# Reshaping a minibinder against a mycobacterial DUF3298 protein

The target is a DUF3298 domain-containing protein from Mycobacteriaceae: MIALTAGLGLPAGAGAAPKNYCTELKGIETSGVCKIALTDPGYTVDISFPTAYPDLKSVADYISKTRDDFLNIARGSAARTSPYALSITATKYGSAIPPRGTTGMVLTTYQNVGAAHPQISYKSFNWDQTYRKPITWETLWQPTADPLPVVFRTVQNDVNAQAGQPVPISPEAGLDPANYQNFAVTNDGVIFFFSRGTLLPEAAGAMQVLVPRSLIDPMLA

The starting design is a 94-residue minibinder: GRLRFTAPARNGDDAEVEVVVERSGPGEFFININNRDGSTAMFVVRILGFDEDDPADLERLIRALRRLLAQTDDPDVRRQLRAVIAELRRRQRR

Computed backbone of the complex, before any changes:
Amino acid sequence: MIALTAGLGLPAGAGAAPKNYCTELKGIETSGVCKIALTDPGYTVDISFPTAYPDLKSVADYISKTRDDFLNIARGSAARTSPYALSITATKYGSAIPPRGTTGMVLTTYQNVGAAHPQISYKSFNWDQTYRKPITWETLWQPTADPLPVVFRTVQNDVNAQAGQPVPISPEAGLDPANYQNFAVTNDGVIFFFSRGTLLPEAAGAMQVLVPRSLIDPMLA
Amino acid sequence: GRLRFTAPARNGDDAEVEVVVERSGPGEFFININNRDGSTAMFVVRILGFDEDDPADLERLIRALRRLLAQTDDPDVRRQLRAVIAELRRRQRR
């Protein structure tokens, strides 16, 4: 008994006791949701995210950097016709892939600093509940799989359908793993999230595309 | 455009909901759902042929929200989307 508890209390390596990341971000947590709200005549910040995520440090670090980068701009003296705004919300995702499945979270960020269009971006976090580690583009697939031809074709078709007209994606961009780093693993497949101005021309905006399991299941890890 | 209505919250009590739908690019709309309990949800949807100033275009908005609902398994987000869709359908029947 004492040896088991002493083993659990062993040195603070990566397994140190969880911090209260909501408090560190100067937020207020209610019913498992951390809220951060700042109001100023020149800007607003409204951030909301759930705190029950296994790798909450990574989520908190991303939110902290995103907020600080926005505040560095918003507290400047640039003239503006309306307050600058930052909003971040979260959507939870999961799959029941045996034995324990996956859990994930996608942050949607809206940022308006006076540009012609607001910035709309996504940041995803995915967690393998069996191996208790993050899922990355590289670990999402079996090591020998070549998923990009199937994924690119599916994305091109769905982008065209969503736009109601052809929006060609170059093979250089469509076959570049760097453009597929934000995704959510679900029971229905993998949803890829494309921030404004990443895979697609800025005028095409932000999109999400489901790549169904029927097309990729043999390649998934 | 803005929609304000009352819908059952998670605890069964009625709450005010505000849905803001704004064009953010060609065929691209930013949807922000604000609830009295302080929760918010933001979505980007693609709606072909939607004129945000034309109240008869509710069906296109409903279709876009149903597509989003089919891709989301977050129970809080799903409840919000269902409540918005139900309200839009009630407005269609008027």

The site consists largely of target strands, with Thr89, Thr108, Tyr110 and Ile120 offering a surface for hydrophobic packing. The binder meets it with Phe30 on its third strand and Met42 and Val44 on its fourth. Around this patch, binder Glu28 pairs with target Arg196, while the binder's first helix reaches target Asp158, Gln162 and Gln208.

All structures and binding outcomes here are computed, not measured. Each mutant is made from the best design so far, called the template.

## Mutant 1: position 25

Aspartate goes in place of Gly25, a binder loop residue that grazes target His117. The bottom line is improved predicted binding, and this mutant becomes the template.

Asp25 still only brushes His117, so its own contacts do not explain the gain. Elsewhere, binder Phe30 picks up target Ile120 and binder Ser24 loses its backbone hydrogen bonds, suggesting a small resettling.

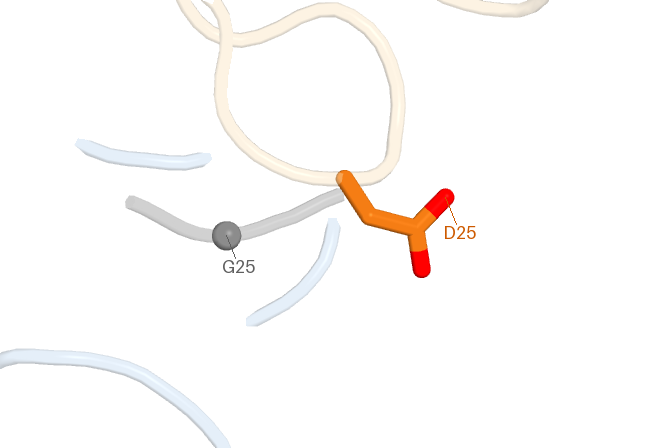
Aspartate (new, orange) in place of Gly25 (old, gray), with the old binder overlaid on the new pose and no target residue (blue in close-ups) near enough to draw. Here and below, any dashes link polar atoms that lie close in one sampled model; the text goes by what most predictions agree on, which may be fewer bonds.

## Mutant 2: position 28

Glutamine goes in place of Glu28, which forms a salt bridge from the third strand to target Arg196. When binding is modelled, the result is a large loss relative to the template.

Gln28 only skims Arg196 and nearby target residues. Glutamine has glutamate's shape without its charge, so leaving the arginine unpaired is the likely cost.

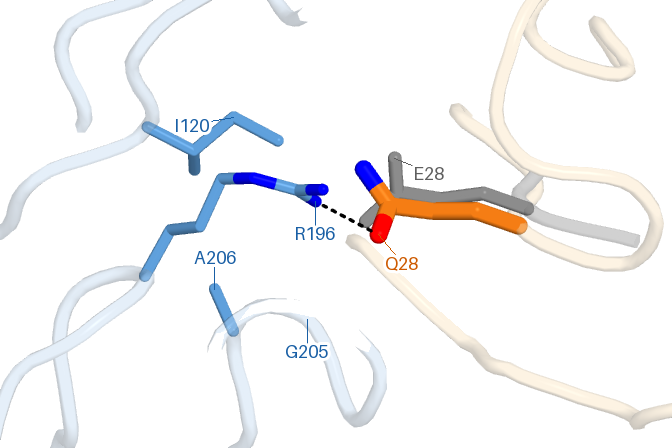
Glutamine in place of Glu28, with target Ile120, Arg196, Gly205 and Ala206.

## Mutant 3: positions 30, 37 and 46

This mutant has leucine in place of Phe30, serine in place of Asp37 and tyrosine in place of Arg46. Phe30 rests on target Tyr110 and Ile120, Asp37 grazes target Thr30, and Arg46 engages target Ala203 and Ala204. Set against the template, it is predicted to be much the weaker binder.

No reliable pose emerges, and the damage cannot be assigned to one substitution.

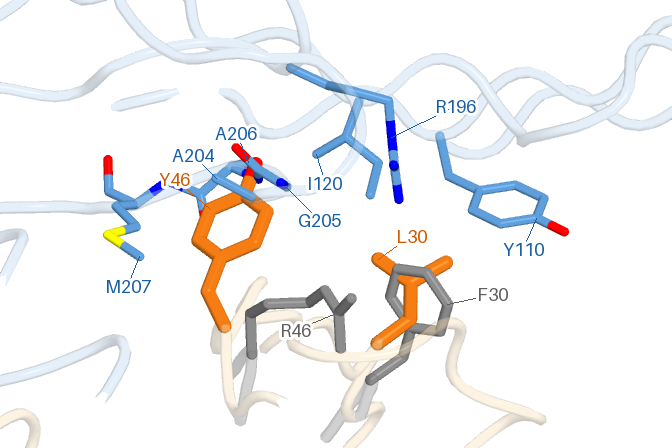
Tyrosine in place of Arg46 and leucine in place of Phe30, overlaid on the template's pose near target Tyr110, Ile120 and Ala204.

## Mutant 4: positions 39, 41 and 48

The binder takes threonine in place of Ser39, serine in place of Ala41 and proline in place of Leu48. On the fourth strand, Ser39 contacts target Val33 and Ala41 skims target Thr89 to Thr91. In the following loop, Leu48 lies against target Ala163 and Gln165. The verdict is improved predicted binding, and all three are carried forward.

Thr39 meets target Pro50, Ser41 hydrogen-bonds to target Thr91 and the Ala90 backbone, and Pro48 makes no lasting contact. The added hydroxyl may suit this polar strand, though its effect is not isolated.

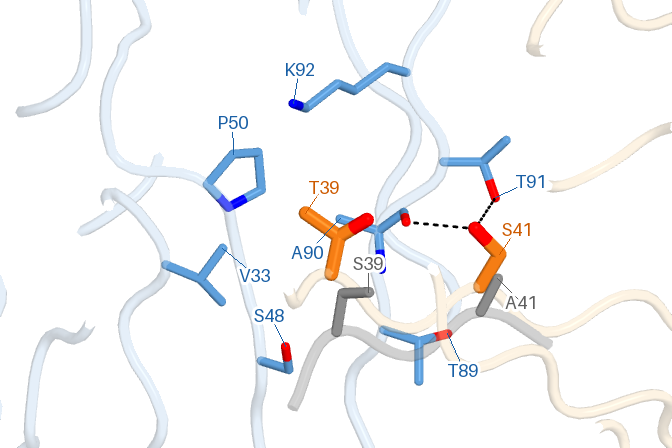
Threonine in place of Ser39 and serine in place of Ala41, with target Val33, Pro50, Ala90 and Thr91.

## Mutant 5: positions 37, 38, 48 and 68

Here glutamate stands in place of Asp37, isoleucine in place of both Gly38 and Pro48, and threonine in place of Leu68. Asp37 pairs with target Lys92, Gly38 lightly touches target Val33 and Lys35, Pro48 has no steady partner, and Leu68 leans on target Gln208. Predicted binding falls far below the template's.

The complex cannot be modelled with confidence. Crowding at position 38 is one possible cause among several.

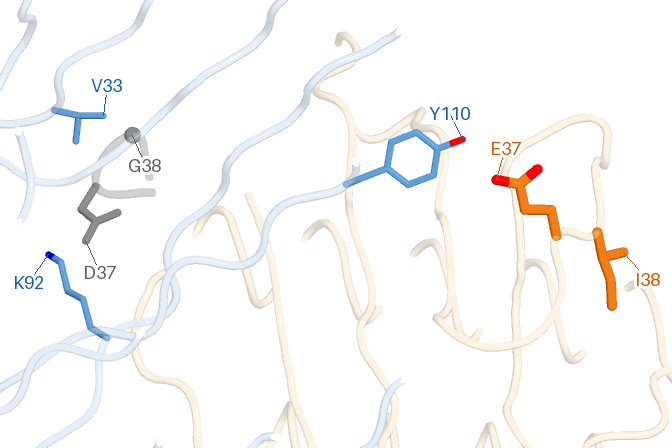
Glutamate in place of Asp37 and isoleucine in place of Gly38, overlaid on the template's pose with target Val33, Lys92 and Tyr110.

## Mutant 6: positions 22, 42, 67 and 71

Arginine goes in place of Glu22, lysine in place of Arg67, and alanine in place of both Met42 and Gln71. Glu22 hydrogen-bonds to target Tyr110, and Met42 covers target Thr89, Thr108 and Tyr110. From the helix, Arg67 meets target Gln162 and Gln71 bonds to target Gln208. This mutant is expected to bind far more weakly than the template.

It finds no dependable pose, perhaps because the alanines remove too much contact surface.

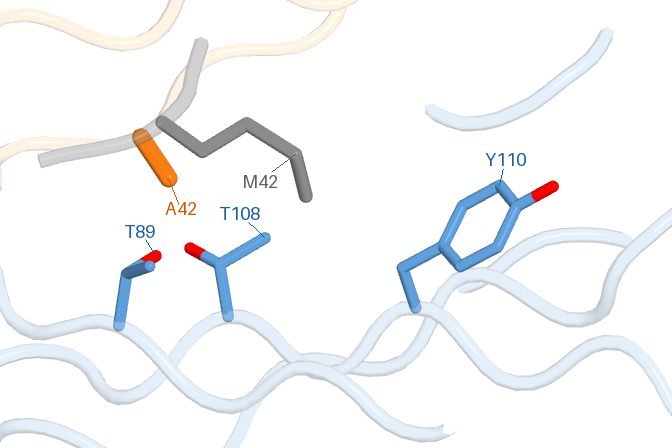
Alanine in place of Met42, overlaid on the template's pose with target Thr89, Thr108 and Tyr110.

## Mutant 7: positions 25, 28 and 70

The substitutions are glutamine in place of Asp25, phenylalanine in place of Glu28 and lysine in place of Ala70. Glu28 pairs with target Arg196, while Asp25 and Ala70 brush target His117 and Asp188, respectively. The bottom line is much poorer predicted binding.

The binder's placement is uncertain. Removing both acids near Arg196 plausibly contributes.

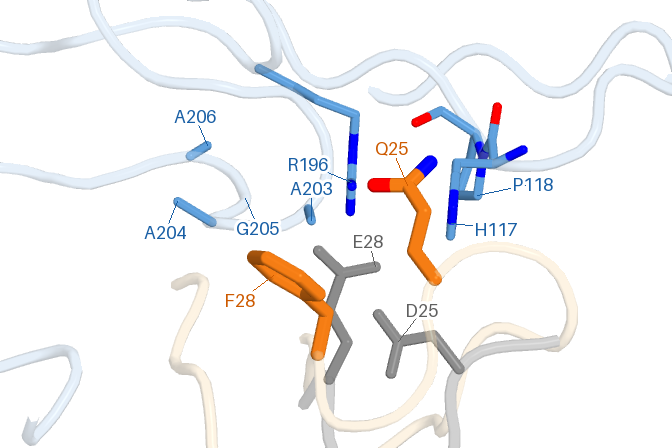
Phenylalanine in place of Glu28 and glutamine in place of Asp25, overlaid on the template's pose near target His117 and Arg196.

## Mutant 8: position 30

Methionine goes in place of Phe30, whose ring spans target Tyr110 and Ile120. Modelled binding shows a loss relative to the template.

Met30 keeps only Tyr110, and binder Ser41 and Met42 lose their hydrogen bonds to the target. A broad, rigid ring probably seats this region better than a flexible chain does.

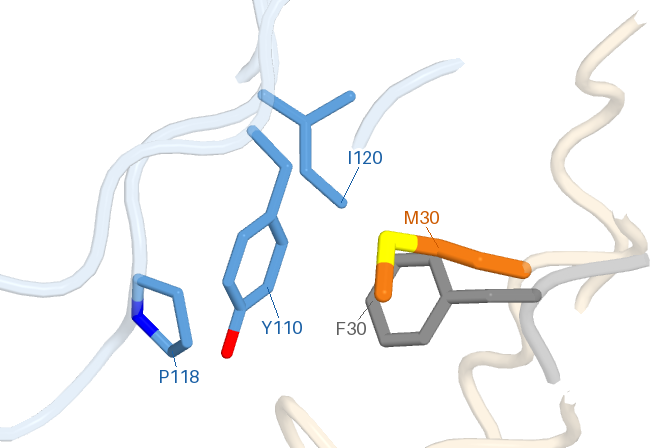
Methionine in place of Phe30, with target Tyr110, Pro118 and Ile120.

## Mutant 9: position 24

Leucine goes in place of Ser24, a loop residue hydrogen-bonded to the backbone of target Ala116. Compared with the template, this is predicted to be a much weaker binder.

Leu24 has no hydroxyl for that bond and merely grazes target His117. Binder Glu22, Asp37 and Thr40 also lose polar contacts. The larger side chain seems to disturb the fit, despite a new salt bridge from binder Asp25 to target Arg196.

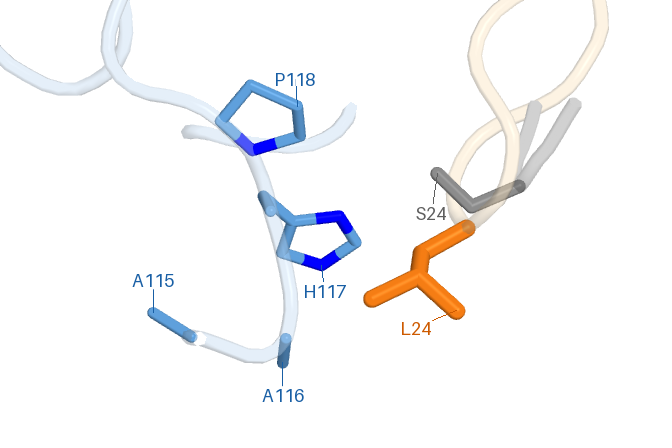
Leucine in place of Ser24, with target Ala115 through Pro118.

## Mutant 10: positions 28, 41, 44 and 73

Glutamine goes in place of each of Glu28, Ser41 and Asp73, and proline in place of Val44. Glu28 pairs with target Arg196, Ser41 bonds to target Ala90 and Thr91, and Val44 touches target Ile120. Asp73 bonds to target Asn187 but lies near the target's like-charged Asp188. The upshot is improved predicted binding, and all four enter the template.

Gln28 and Pro44 both rest on Ile120, while Gln41 gives up the serine's bonds. Gln73 contacts target Thr186 and hydrogen-bonds to the backbone of target Gly94. Binder Asp25 now pairs with Arg196, which may explain why Gln28 is tolerated here but costly in mutant 2. Relieving repulsion at position 73 could also help, though no substitution can be credited alone.

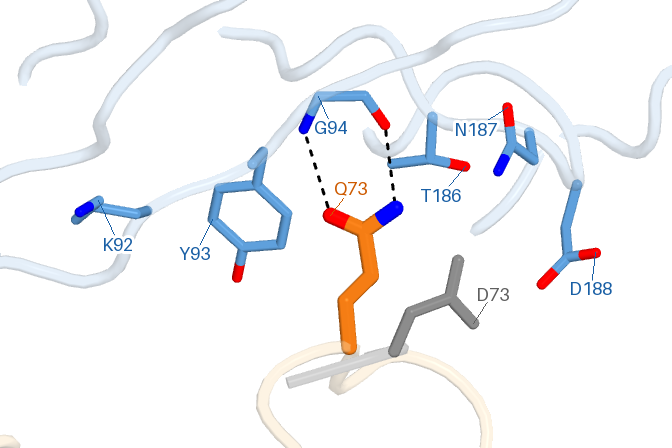
Glutamine in place of Asp73, with target Gly94, Thr186, Asn187 and Asp188.

## Mutant 11: positions 44, 60 and 73

This mutant has glutamate in place of Pro44, leucine in place of Arg60 and tyrosine in place of Gln73. Pro44 sits on target Ile120, Arg60 skims target Ala163, and Gln73 engages target Gly94 and Thr186. The computed result is a large loss of binding relative to the template.

There is no trustworthy pose to inspect, but a charge beside the nonpolar Ile120 is a reasonable suspect.

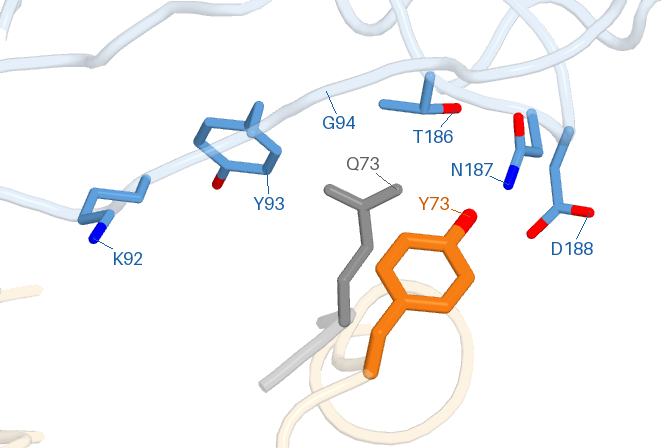
Tyrosine in place of Gln73, overlaid on the template's pose with target Gly94, Thr186 and Asp188.

## Mutant 12: position 44

Isoleucine goes in place of Pro44, the fourth strand's contact with target Ile120. The mutant is predicted to bind much more weakly than the template.

Ile44 keeps Ile120 and adds target Thr108, while binder Arg46 stops packing against target Ala203. These contacts hardly explain so large a drop, especially as the similar valine served in earlier templates.

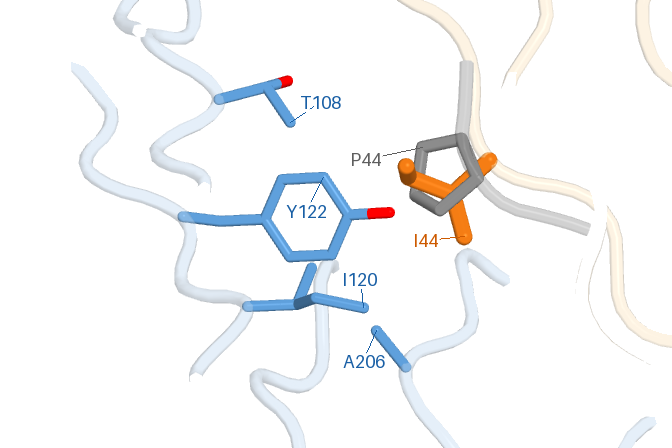
Isoleucine in place of Pro44, with target Thr108, Ile120, Tyr122 and Ala206.

## Mutant 13: positions 22, 24, 28 and 71

Alanine goes in place of both Glu22 and Ser24, glutamate in place of Gln28, and asparagine in place of Gln71. Glu22 holds target Tyr110 and Pro118, Ser24 brushes the target loop around His117, and Gln28 touches target Ile120. Gln71 reaches target Ile191, Gln208 and Leu210. The verdict is much poorer predicted binding.

Glu28 regains its salt bridge to target Arg196, but the alanines make only faint contact and Asn71 loses Leu210. The shortened side chains may together cost more than the bridge returns.

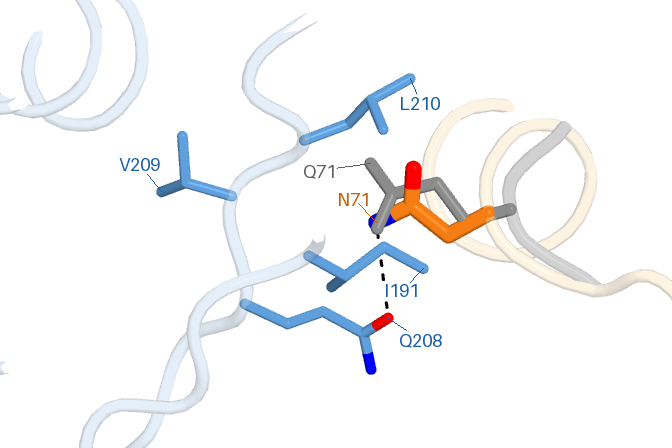
Asparagine in place of Gln71, with target Ile191, Gln208 and Leu210.

## Mutant 14: position 22

Methionine goes in place of Glu22, a loop residue that hydrogen-bonds to target Tyr110 and lies against target Pro118. Modelled binding is about level with the template, which stays unchanged.

Met22 retains only Pro118, suggesting that the bond to Tyr110 is dispensable.

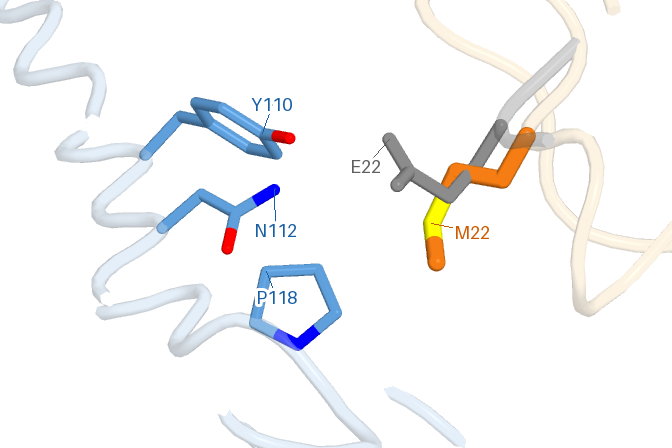
Methionine in place of Glu22, with target Tyr110, Asn112 and Pro118.

## Mutant 15: positions 42, 43, 46 and 48

The binder takes tryptophan in place of Met42, isoleucine in place of Phe43, glutamine in place of Arg46 and alanine in place of Pro48. Met42 covers target Thr89 and Thr108 to Tyr110, Phe43 grazes target Thr91, Arg46 holds target Ala203 and Ala204, and Pro48 lacks a steady partner. Against the template, this is predicted to be far the weaker binder.

The pose shifts. Trp42 keeps only Tyr110, Gln46 meets target Ala204 and Met207, and binder Asp25 loses its salt bridge. Tryptophan may be too bulky here, though the other substitutions could share the blame.

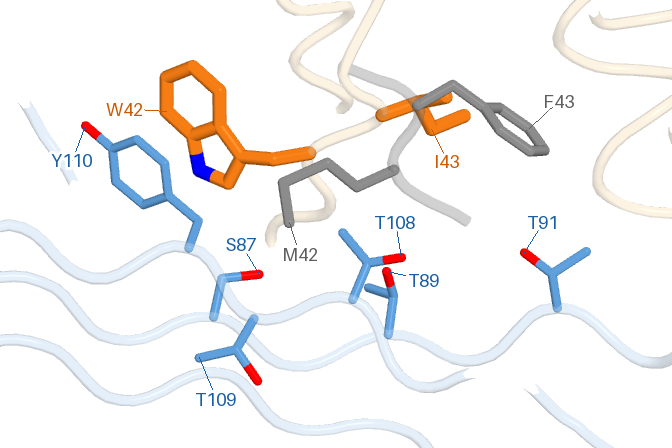
Tryptophan in place of Met42 and isoleucine in place of Phe43, with target Thr89, Thr91, Thr108 and Tyr110.

## Mutant 16: position 42

Leucine goes in place of Met42, which lies across target Thr108 to Tyr110 and makes a backbone hydrogen bond to target Thr89. The bottom line is poorer predicted binding.

Leu42 only skims Thr89 and Thr108, and binder Gln71 loses its packing. Methionine's longer, unbranched chain probably follows this surface more closely.

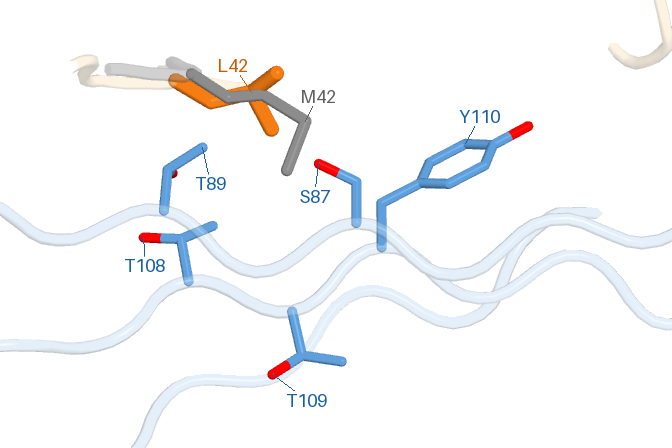
Leucine in place of Met42, with target Thr89, Thr108, Thr109 and Tyr110.

## Mutant 17: positions 30, 40, 44 and 71

Glutamate stands in place of Phe30, valine in place of Thr40, tryptophan in place of Pro44 and phenylalanine in place of Gln71. Phe30 and Pro44 share target Ile120, Thr40 brushes target Lys35 and Ala90, and Gln71 bonds to target Gln208. Predicted binding shows a large loss relative to the template.

No convincing pose is found. Adding both charge and bulk at the hydrophobic patch may be responsible.

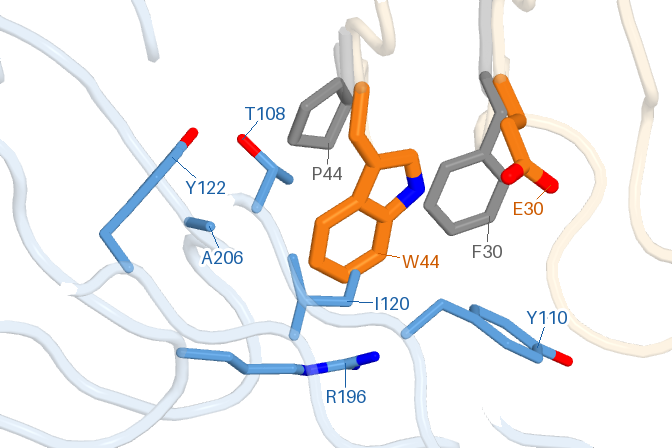
Tryptophan in place of Pro44 and glutamate in place of Phe30, overlaid on the template's pose with target Thr108, Tyr110 and Ile120.

## Mutant 18: position 38

Aspartate goes in place of Gly38, whose backbone hydrogen-bonds from the fourth strand to target Lys35. The mutant is expected to be a much weaker binder than the template.

Asp38 keeps that bond but forms no salt bridge with the lysine, and binder Glu22 loses its packing. The local contacts offer no clear explanation, though the backbone may need glycine's flexibility.

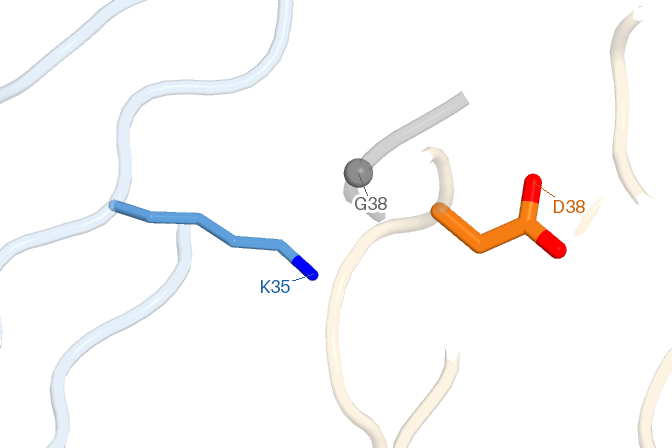
Aspartate in place of Gly38, with target Lys35.

## The resulting design

Mutant 10 is the best overall, with a confidently modelled interface and far better predicted binding than the start. It carries Asp25 from mutant 1, Thr39 and Pro48 from mutant 4, and its own Gln28, Gln41, Pro44 and Gln73.

Its sequence is: GRLRFTAPARNGDDAEVEVVVERSDPGQFFININNRDGTTQMFPVRIPGFDEDDPADLERLIRALRRLLAQTQDPDVRRQLRAVIAELRRRQRR

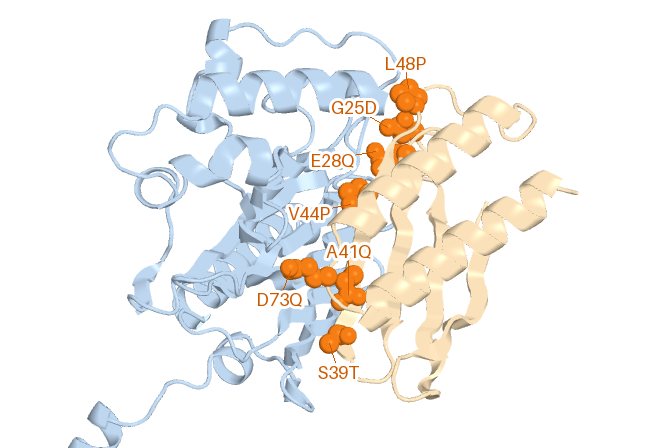
The final complex, with the target pale blue, the binder pale orange and side chains that differ from the start as orange spheres.

## What this target wants

The predictions favor a closely fitted nonpolar center over target Thr89, Thr108, Tyr110 and Ile120. On the binder, that means an aromatic ring at 30, methionine at 42 and, in the final setting, proline at 44. At each, a lone swap to another hydrophobic residue lowers predicted binding.

Around that center, they favor an acid paired with target Arg196, supplied from binder position 28 or 25. The best model also uses binder Arg46 against target Ala203 and Ala204, binder Arg67 against target Asp158, binder Gln71 against target Gln208 and Leu210, and a neutral Gln73 where the binder once held an acid near target Asp188. These four positions change only in combinations, so their individual worth is less certain.

Binder position 22 tolerates methionine, but the predictions favor keeping a small serine at 24 and glycine at 38. They argue against leaving target Arg196 unpaired and, more tentatively, against bringing charge or very large rings into the center.